Reshaping a nanobody against Burkholderia HrpB1/HrpK

A surface that mixes greasy and charged side chains poses a double problem: a binder must cover the hydrocarbon, which gains from being shielded from water, without stranding the polar groups around it. The type III secretion protein HrpB1/HrpK from Burkholderia offered such a site, largely helical, with leucines, valines and isoleucines lying among acidic and basic residues. The binder was a nanobody of 124 residues. All structures and changes in binding described here came from computation, and none was measured.

Target sequence: MMELLTELPADAPAMAQAIIEHIEANELDEAEALLARMHDVYPETREVHVFAVTIALVRGRPHEAWQIVNGLPDDRAPELKAICLKVLDDPSWHGYATAHEDSTDPYVRLAMRRLLERD

Starting nanobody: QVQLVESGGGLVQPGGSLRLSCAASGFTRSLYEMAWFRQAPGKEREGVSWLKLGSGRTTYVDSVKDRFTISRHNANNTVYLQMNMLKPEDTAIYYCAAGTMLPLRIYRGEYVYWGQGTQVTVSS

Predicted structure:
């Protein structure tokens, strides 16, 4: 999923960076507003779930974060699924992590190995 | 968000001991690792000790191995650094840091949360 950020349209990377900065500053209403605008201007970015999941987690709403990704196919956003489940203390996170710890996607691989403490 | 507050620093003679504490508050369920860093005057901040919050596994930089011990109480948000056999070269500001499993940060290996630091001075 982080790979999708590098393939965004011309000014979408700047919008994505600004969303990240808002999240880091705990300016979550601003982050959500900019995320909604990015989705409106660049509808293809609606397939990028990392921002909405992160915002929900930072708000302390891990069940809402899980609802964003739980309906996706097994090969979509496995790192977001595993993270949400681990925050929820749902042991099924381990299955996602072990299934994808050798992923060809370097971001998925790193995330899974860190959750498993094998980095 | 998560806030980290260090305590326990002070002045101590060579060979002495100190115990640092790092209290975490807020959304601590997002944390997967807590660590101690230090920064001596005129030097870059360096890692000292790391604690994996899932397994309890600990790691130390070679210069403090067998002298420092990182630990935590069961199921609490407080991490400790027991520092024994202190040397003048251990003089530094010690920072508590925490790694998060939040998606935008877990990929980078960066510590998102930092305390303000506590001074440790080792001198006669």

Residues are numbered sequentially along each chain, without an antibody numbering scheme. In the starting model, the binder's CDR3 laid Met101, Leu102, Pro103, Leu104, Ile106 and Tyr107 across the target's helices. From CDR1, Phe27 rested on target Leu57 and Val87, while CDR2 met target Glu117 and Asp119. Each mutant was built from, and compared with, the best design so far, called the reference.

With L53P/E110D, the predicted association with the target deteriorated sharply. The binder's Leu53, in CDR2, had only grazed target Glu117, and its Glu110, in CDR3, had no lasting contact. The mutant could not be placed reliably on the target. Proline restricts the backbone and may have distorted CDR2, but this pair could not separate the two mutations.

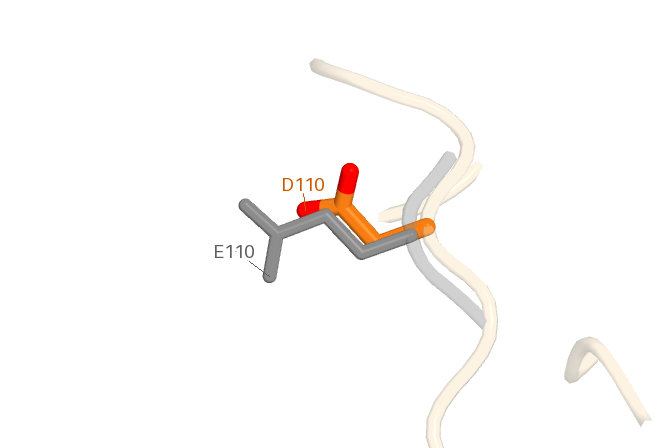
E110D, with the mutant laid onto the earlier pose and no target residue near enough to draw; close-ups show old side chains in gray, new ones in orange and target residues in blue. Only one of the repeated predictions is pictured each time, with dashes for its possible hydrogen bonds; the discussion ignores those that don't recur across predictions.

The G99K mutant was set against the reference, and its computed binding was far superior. Neither glycine nor lysine at this CDR3 position made steady contact with the target, so the contacts did not explain the gain. Replacing a flexible glycine may have steadied the loop. G99K became part of the reference.

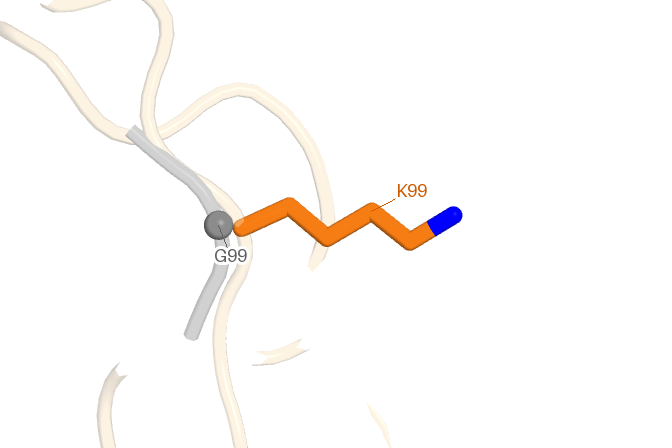
G99K, with no target residue close enough to be drawn.

The sequence containing S55D was predicted to bind much more loosely. Ser55 in the binder's CDR2 had hydrogen-bonded to target Glu117, with a backbone bond as well, whereas the mutant had no dependable pose. Aspartate cannot donate a hydrogen bond as a hydroxyl does, and its negative charge probably repelled the glutamate.

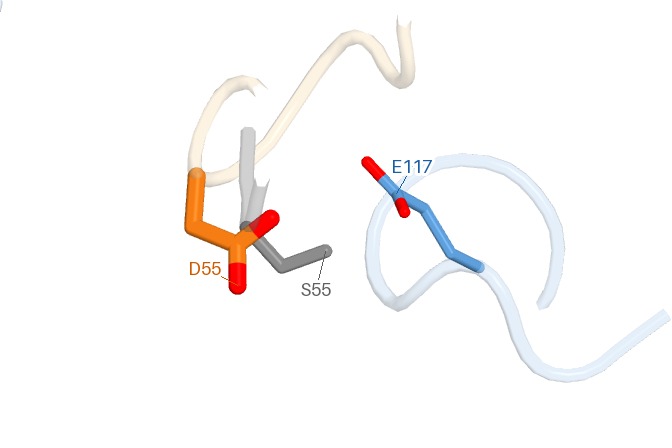
S55D beside target Glu117.

Judged against the reference, L53P alone had a far looser modelled hold on the target. The leucine's light touch on target Glu117 gave way to an uncertain placement of the whole binder. Proline was thus damaging without E110D. With so little direct contact to lose, the likelier cause was a change in the backbone that presented the neighboring CDR2 residues.

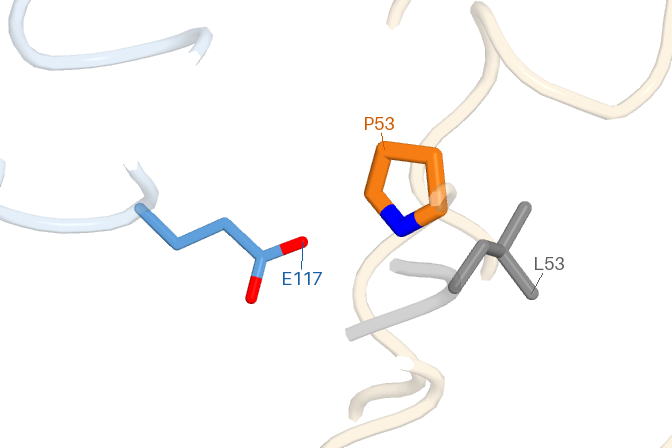
L53P near target Glu117.

With I106H, the predicted affinity fell steeply. The binder's Ile106 had nestled against target Ile83, Ala111, Arg114 and Leu115, with a backbone hydrogen bond to Arg114. Histidine instead hydrogen-bonded to target Glu24 in a shifted pose. Binder Arg29 gained a salt bridge to target Asp89, but Met101, Leu102 and Pro103 each lost a nonpolar partner. A polar ring apparently made a poor substitute for branched hydrocarbon in this patch.

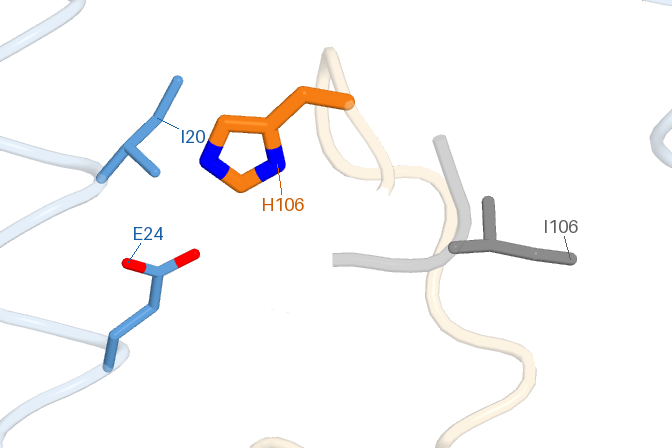
I106H with target Ile20 and Glu24, the old binder laid onto the new pose.

With F27Y, association appeared to weaken in the model. Phe27 in CDR1 had lain against target Leu57, Gly60 and Val87, while tyrosine merely brushed Leu57 and Val58. The added hydroxyl was probably hard to accommodate on this nonpolar surface, and may have displaced the ring.

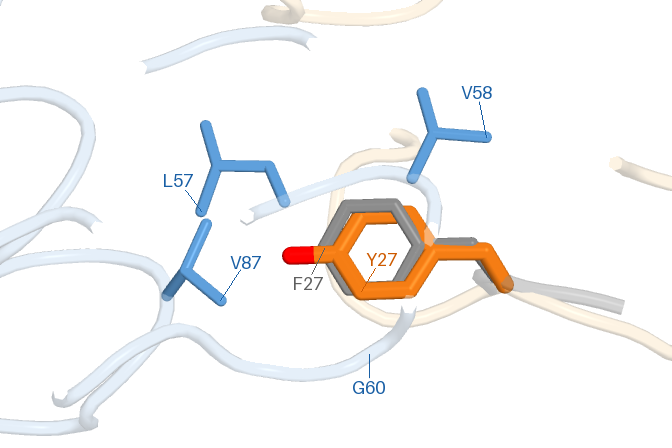
F27Y among target Leu57, Val58, Gly60 and Val87.

When P103I was compared with the reference, its predicted binding proved far inferior. The binder's Pro103 had fitted among target Thr54, Leu57, Leu80 and Ile83, and no reliable pose emerged with isoleucine. Hydrophobicity alone was therefore not enough. The compact proline ring probably both matched the space and fixed a bend in CDR3.

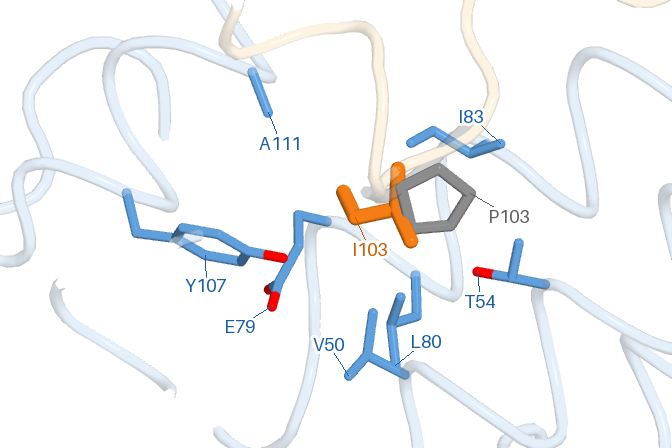
P103I surrounded by target Val50, Thr54, Glu79, Leu80, Ile83, Tyr107 and Ala111.

The sequence carrying G54L bound more tightly in the prediction. Gly54 in CDR2 had offered only a backbone hydrogen bond to target Glu117. Leucine kept that bond and added side-chain contact with target Trp93, Leu116 and Glu117, plausibly burying nonpolar surface that glycine had left uncovered. G54L joined G99K in the reference.

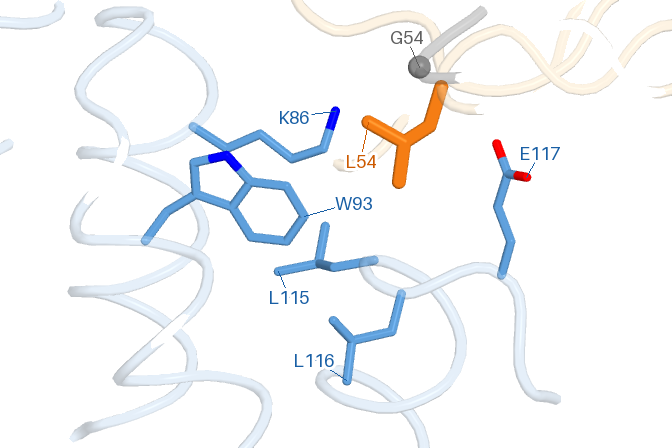
G54L with target Lys86, Trp93, Leu115, Leu116 and Glu117.

Relative to that reference, the computed hold of L104F/V112A was firmer. Both positions lay in CDR3. Phenylalanine retained the leucine's contacts with target Ile20, Val50, Phe51 and Thr54 and also reached Met2, while neither residue at binder position 112 steadily touched the target. Elsewhere, binder Arg108 gained a salt bridge to target Glu24, and Pro103 traded target Leu57 for Val50. The larger ring may have filled the hollow better, although its contribution was not isolated. Both mutations were carried forward.

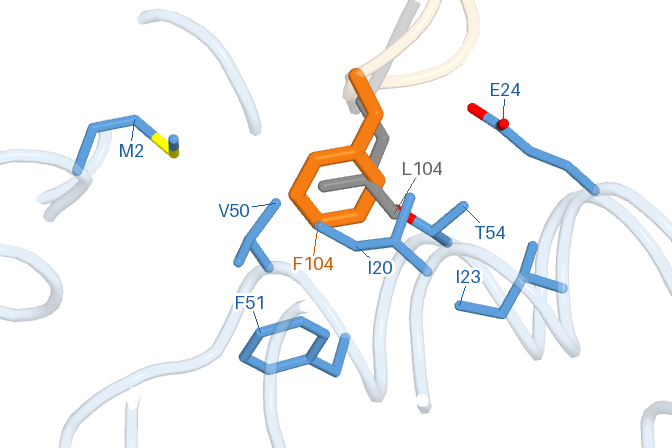
L104F among target Met2, Ile20, Ile23, Glu24, Val50, Phe51 and Thr54.

With F104Y/G109A, the expected affinity dropped. Tyrosine at binder position 104 kept target Ile20 and Thr54 but left Met2, Val50 and Phe51 for Ile23 and Glu24. Nearby in CDR3, Ala109 skimmed target Arg114 much as glycine had. New hydrogen bonds formed elsewhere, but the salt bridge from binder Arg108 to target Glu24 disappeared. The hydroxyl may have drawn the ring toward more polar surroundings, though a cost from G109A could not be excluded.

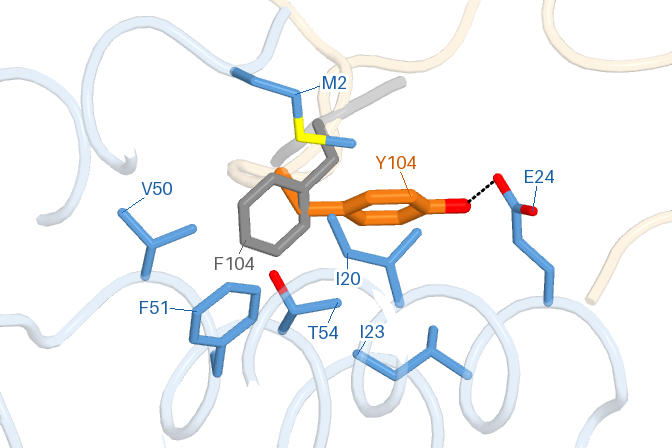
F104Y with target Met2, Ile20, Ile23, Glu24, Val50, Phe51 and Thr54.

With L53N/I106T, the modelled association worsened greatly. The binder's Asn53 gained a backbone hydrogen bond to target Glu117, but Thr106 kept none of isoleucine's contacts with target Ala111, Arg114 and Leu115. The pose moved, and binder Leu54, Met101 and Leu102 each lost a nonpolar contact. Threonine is smaller and more polar than isoleucine, so the result was consistent with a need for hydrocarbon at 106, though either mutation could have contributed.

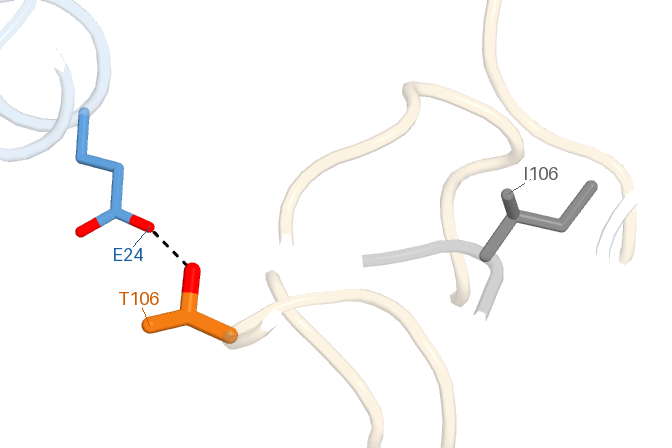
I106T with target Glu24, the old binder laid onto the new pose.

Set beside the reference, Y32K/S55E showed far poorer predicted binding. In CDR1, Tyr32 had scarcely reached target Arg114, and lysine hydrogen-bonded to that residue's backbone. In CDR2, Glu55 lost serine's hydrogen bonds to target Glu117 and found no steady replacement, while binder Leu54 slipped off target Leu116. As with aspartate earlier, an acid facing Glu117 was a likely liability, although Y32K might have shared the blame.

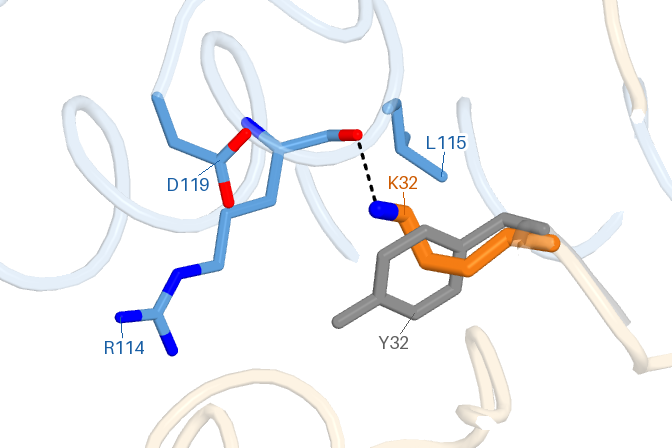
Y32K near target Arg114, Leu115 and Asp119.

The sequence containing Y32K/L54A was computed to bind far less tightly. Here the binder's Lys32, like the tyrosine, made only glancing contact with target Arg114. Ala54 just brushed target Lys86, giving up leucine's contacts with Trp93, Leu116 and Glu117, including the backbone hydrogen bond. A methyl group was presumably too short to cover that patch. However, both mutants with Y32K also lost contact between binder Met101 and target Ile83, so the alanine may not have acted alone.

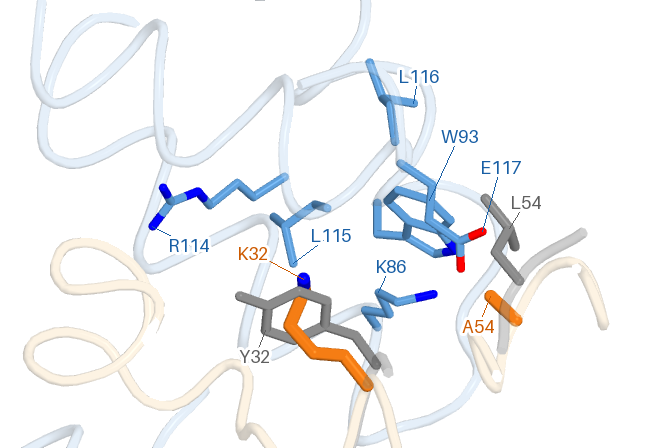
L54A and Y32K with target Lys86, Trp93, Arg114, Leu115, Leu116 and Glu117.

Measured against the reference in the model, the hold of K52R/I106Y was far looser. Arg52 in CDR2 preserved lysine's contact with target Glu117 and added a salt bridge to Asp119. The binder's Tyr106 kept target Ala111 and Arg114, backbone bond included, but exchanged Leu115 for Ile83. Binder Met101 and Pro103 lost target Val87 and Leu80, respectively. The bulky ring may have disturbed the loop's fit, though the two mutations were not tested separately.

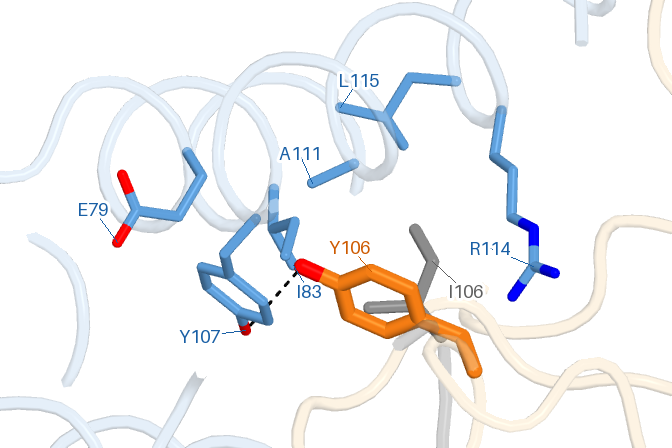
I106Y among target Glu79, Ile83, Tyr107, Ala111, Arg114 and Leu115.

With F104I/R105D, the predicted affinity declined. In CDR3, Ile104 kept target Ile20, Phe51 and Thr54 and picked up Ile23, but lost Met2 and Val50. Binder Arg105 had formed a salt bridge with target Glu24, whereas aspartate brought a like charge close to it, and the pose shifted. Reduced coverage and charge repulsion were both plausible causes.

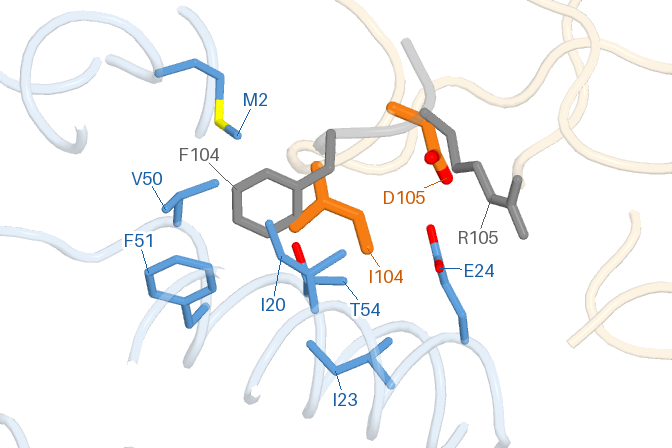
F104I and R105D with target Met2, Ile20, Ile23, Glu24, Val50, Phe51 and Thr54.

The best design overall carried G54L/G99K/L104F/V112A. Its predicted binding was far better than that of the starting nanobody, and its interface was modelled with confidence.

Final nanobody: QVQLVESGGGLVQPGGSLRLSCAASGFTRSLYEMAWFRQAPGKEREGVSWLKLLSGRTTYVDSVKDRFTISRHNANNTVYLQMNMLKPEDTAIYYCAAKTMLPFRIYRGEYAYWGQGTQVTVSS

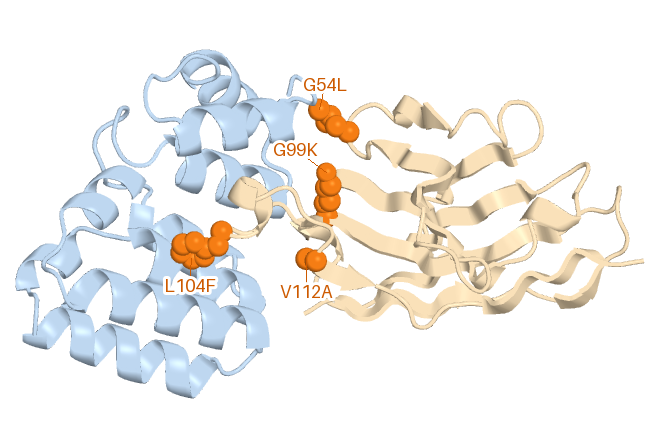
The final complex, with the target in pale blue, the binder in pale orange and the side chains that differ from the start as orange spheres.

For this target, the predictions favored a closely fitted nonpolar CDR3: proline at binder position 103, phenylalanine at 104 against target Met2, Val50 and Phe51, and isoleucine at 106 against target Ala111, Arg114 and Leu115, supported by the unchanged Met101, Leu102 and Tyr107. To either side, they favored phenylalanine at 27 and leucine at 54, the latter covering target Trp93 and Leu116. Lysine at 99 was strongly preferred to glycine despite making no steady contact.

The target's acidic residues were best met by serine at binder position 55, facing Glu117, and the preferred design placed arginines 105 and 108 against Glu24. The predictions argued against acids opposite these glutamates, proline at 53, tyrosine at 27 and polar replacements at 104 or 106, with less certainty where mutations were paired. New hydrogen bonds or salt bridges did not rescue mutants that also gave up nonpolar fit.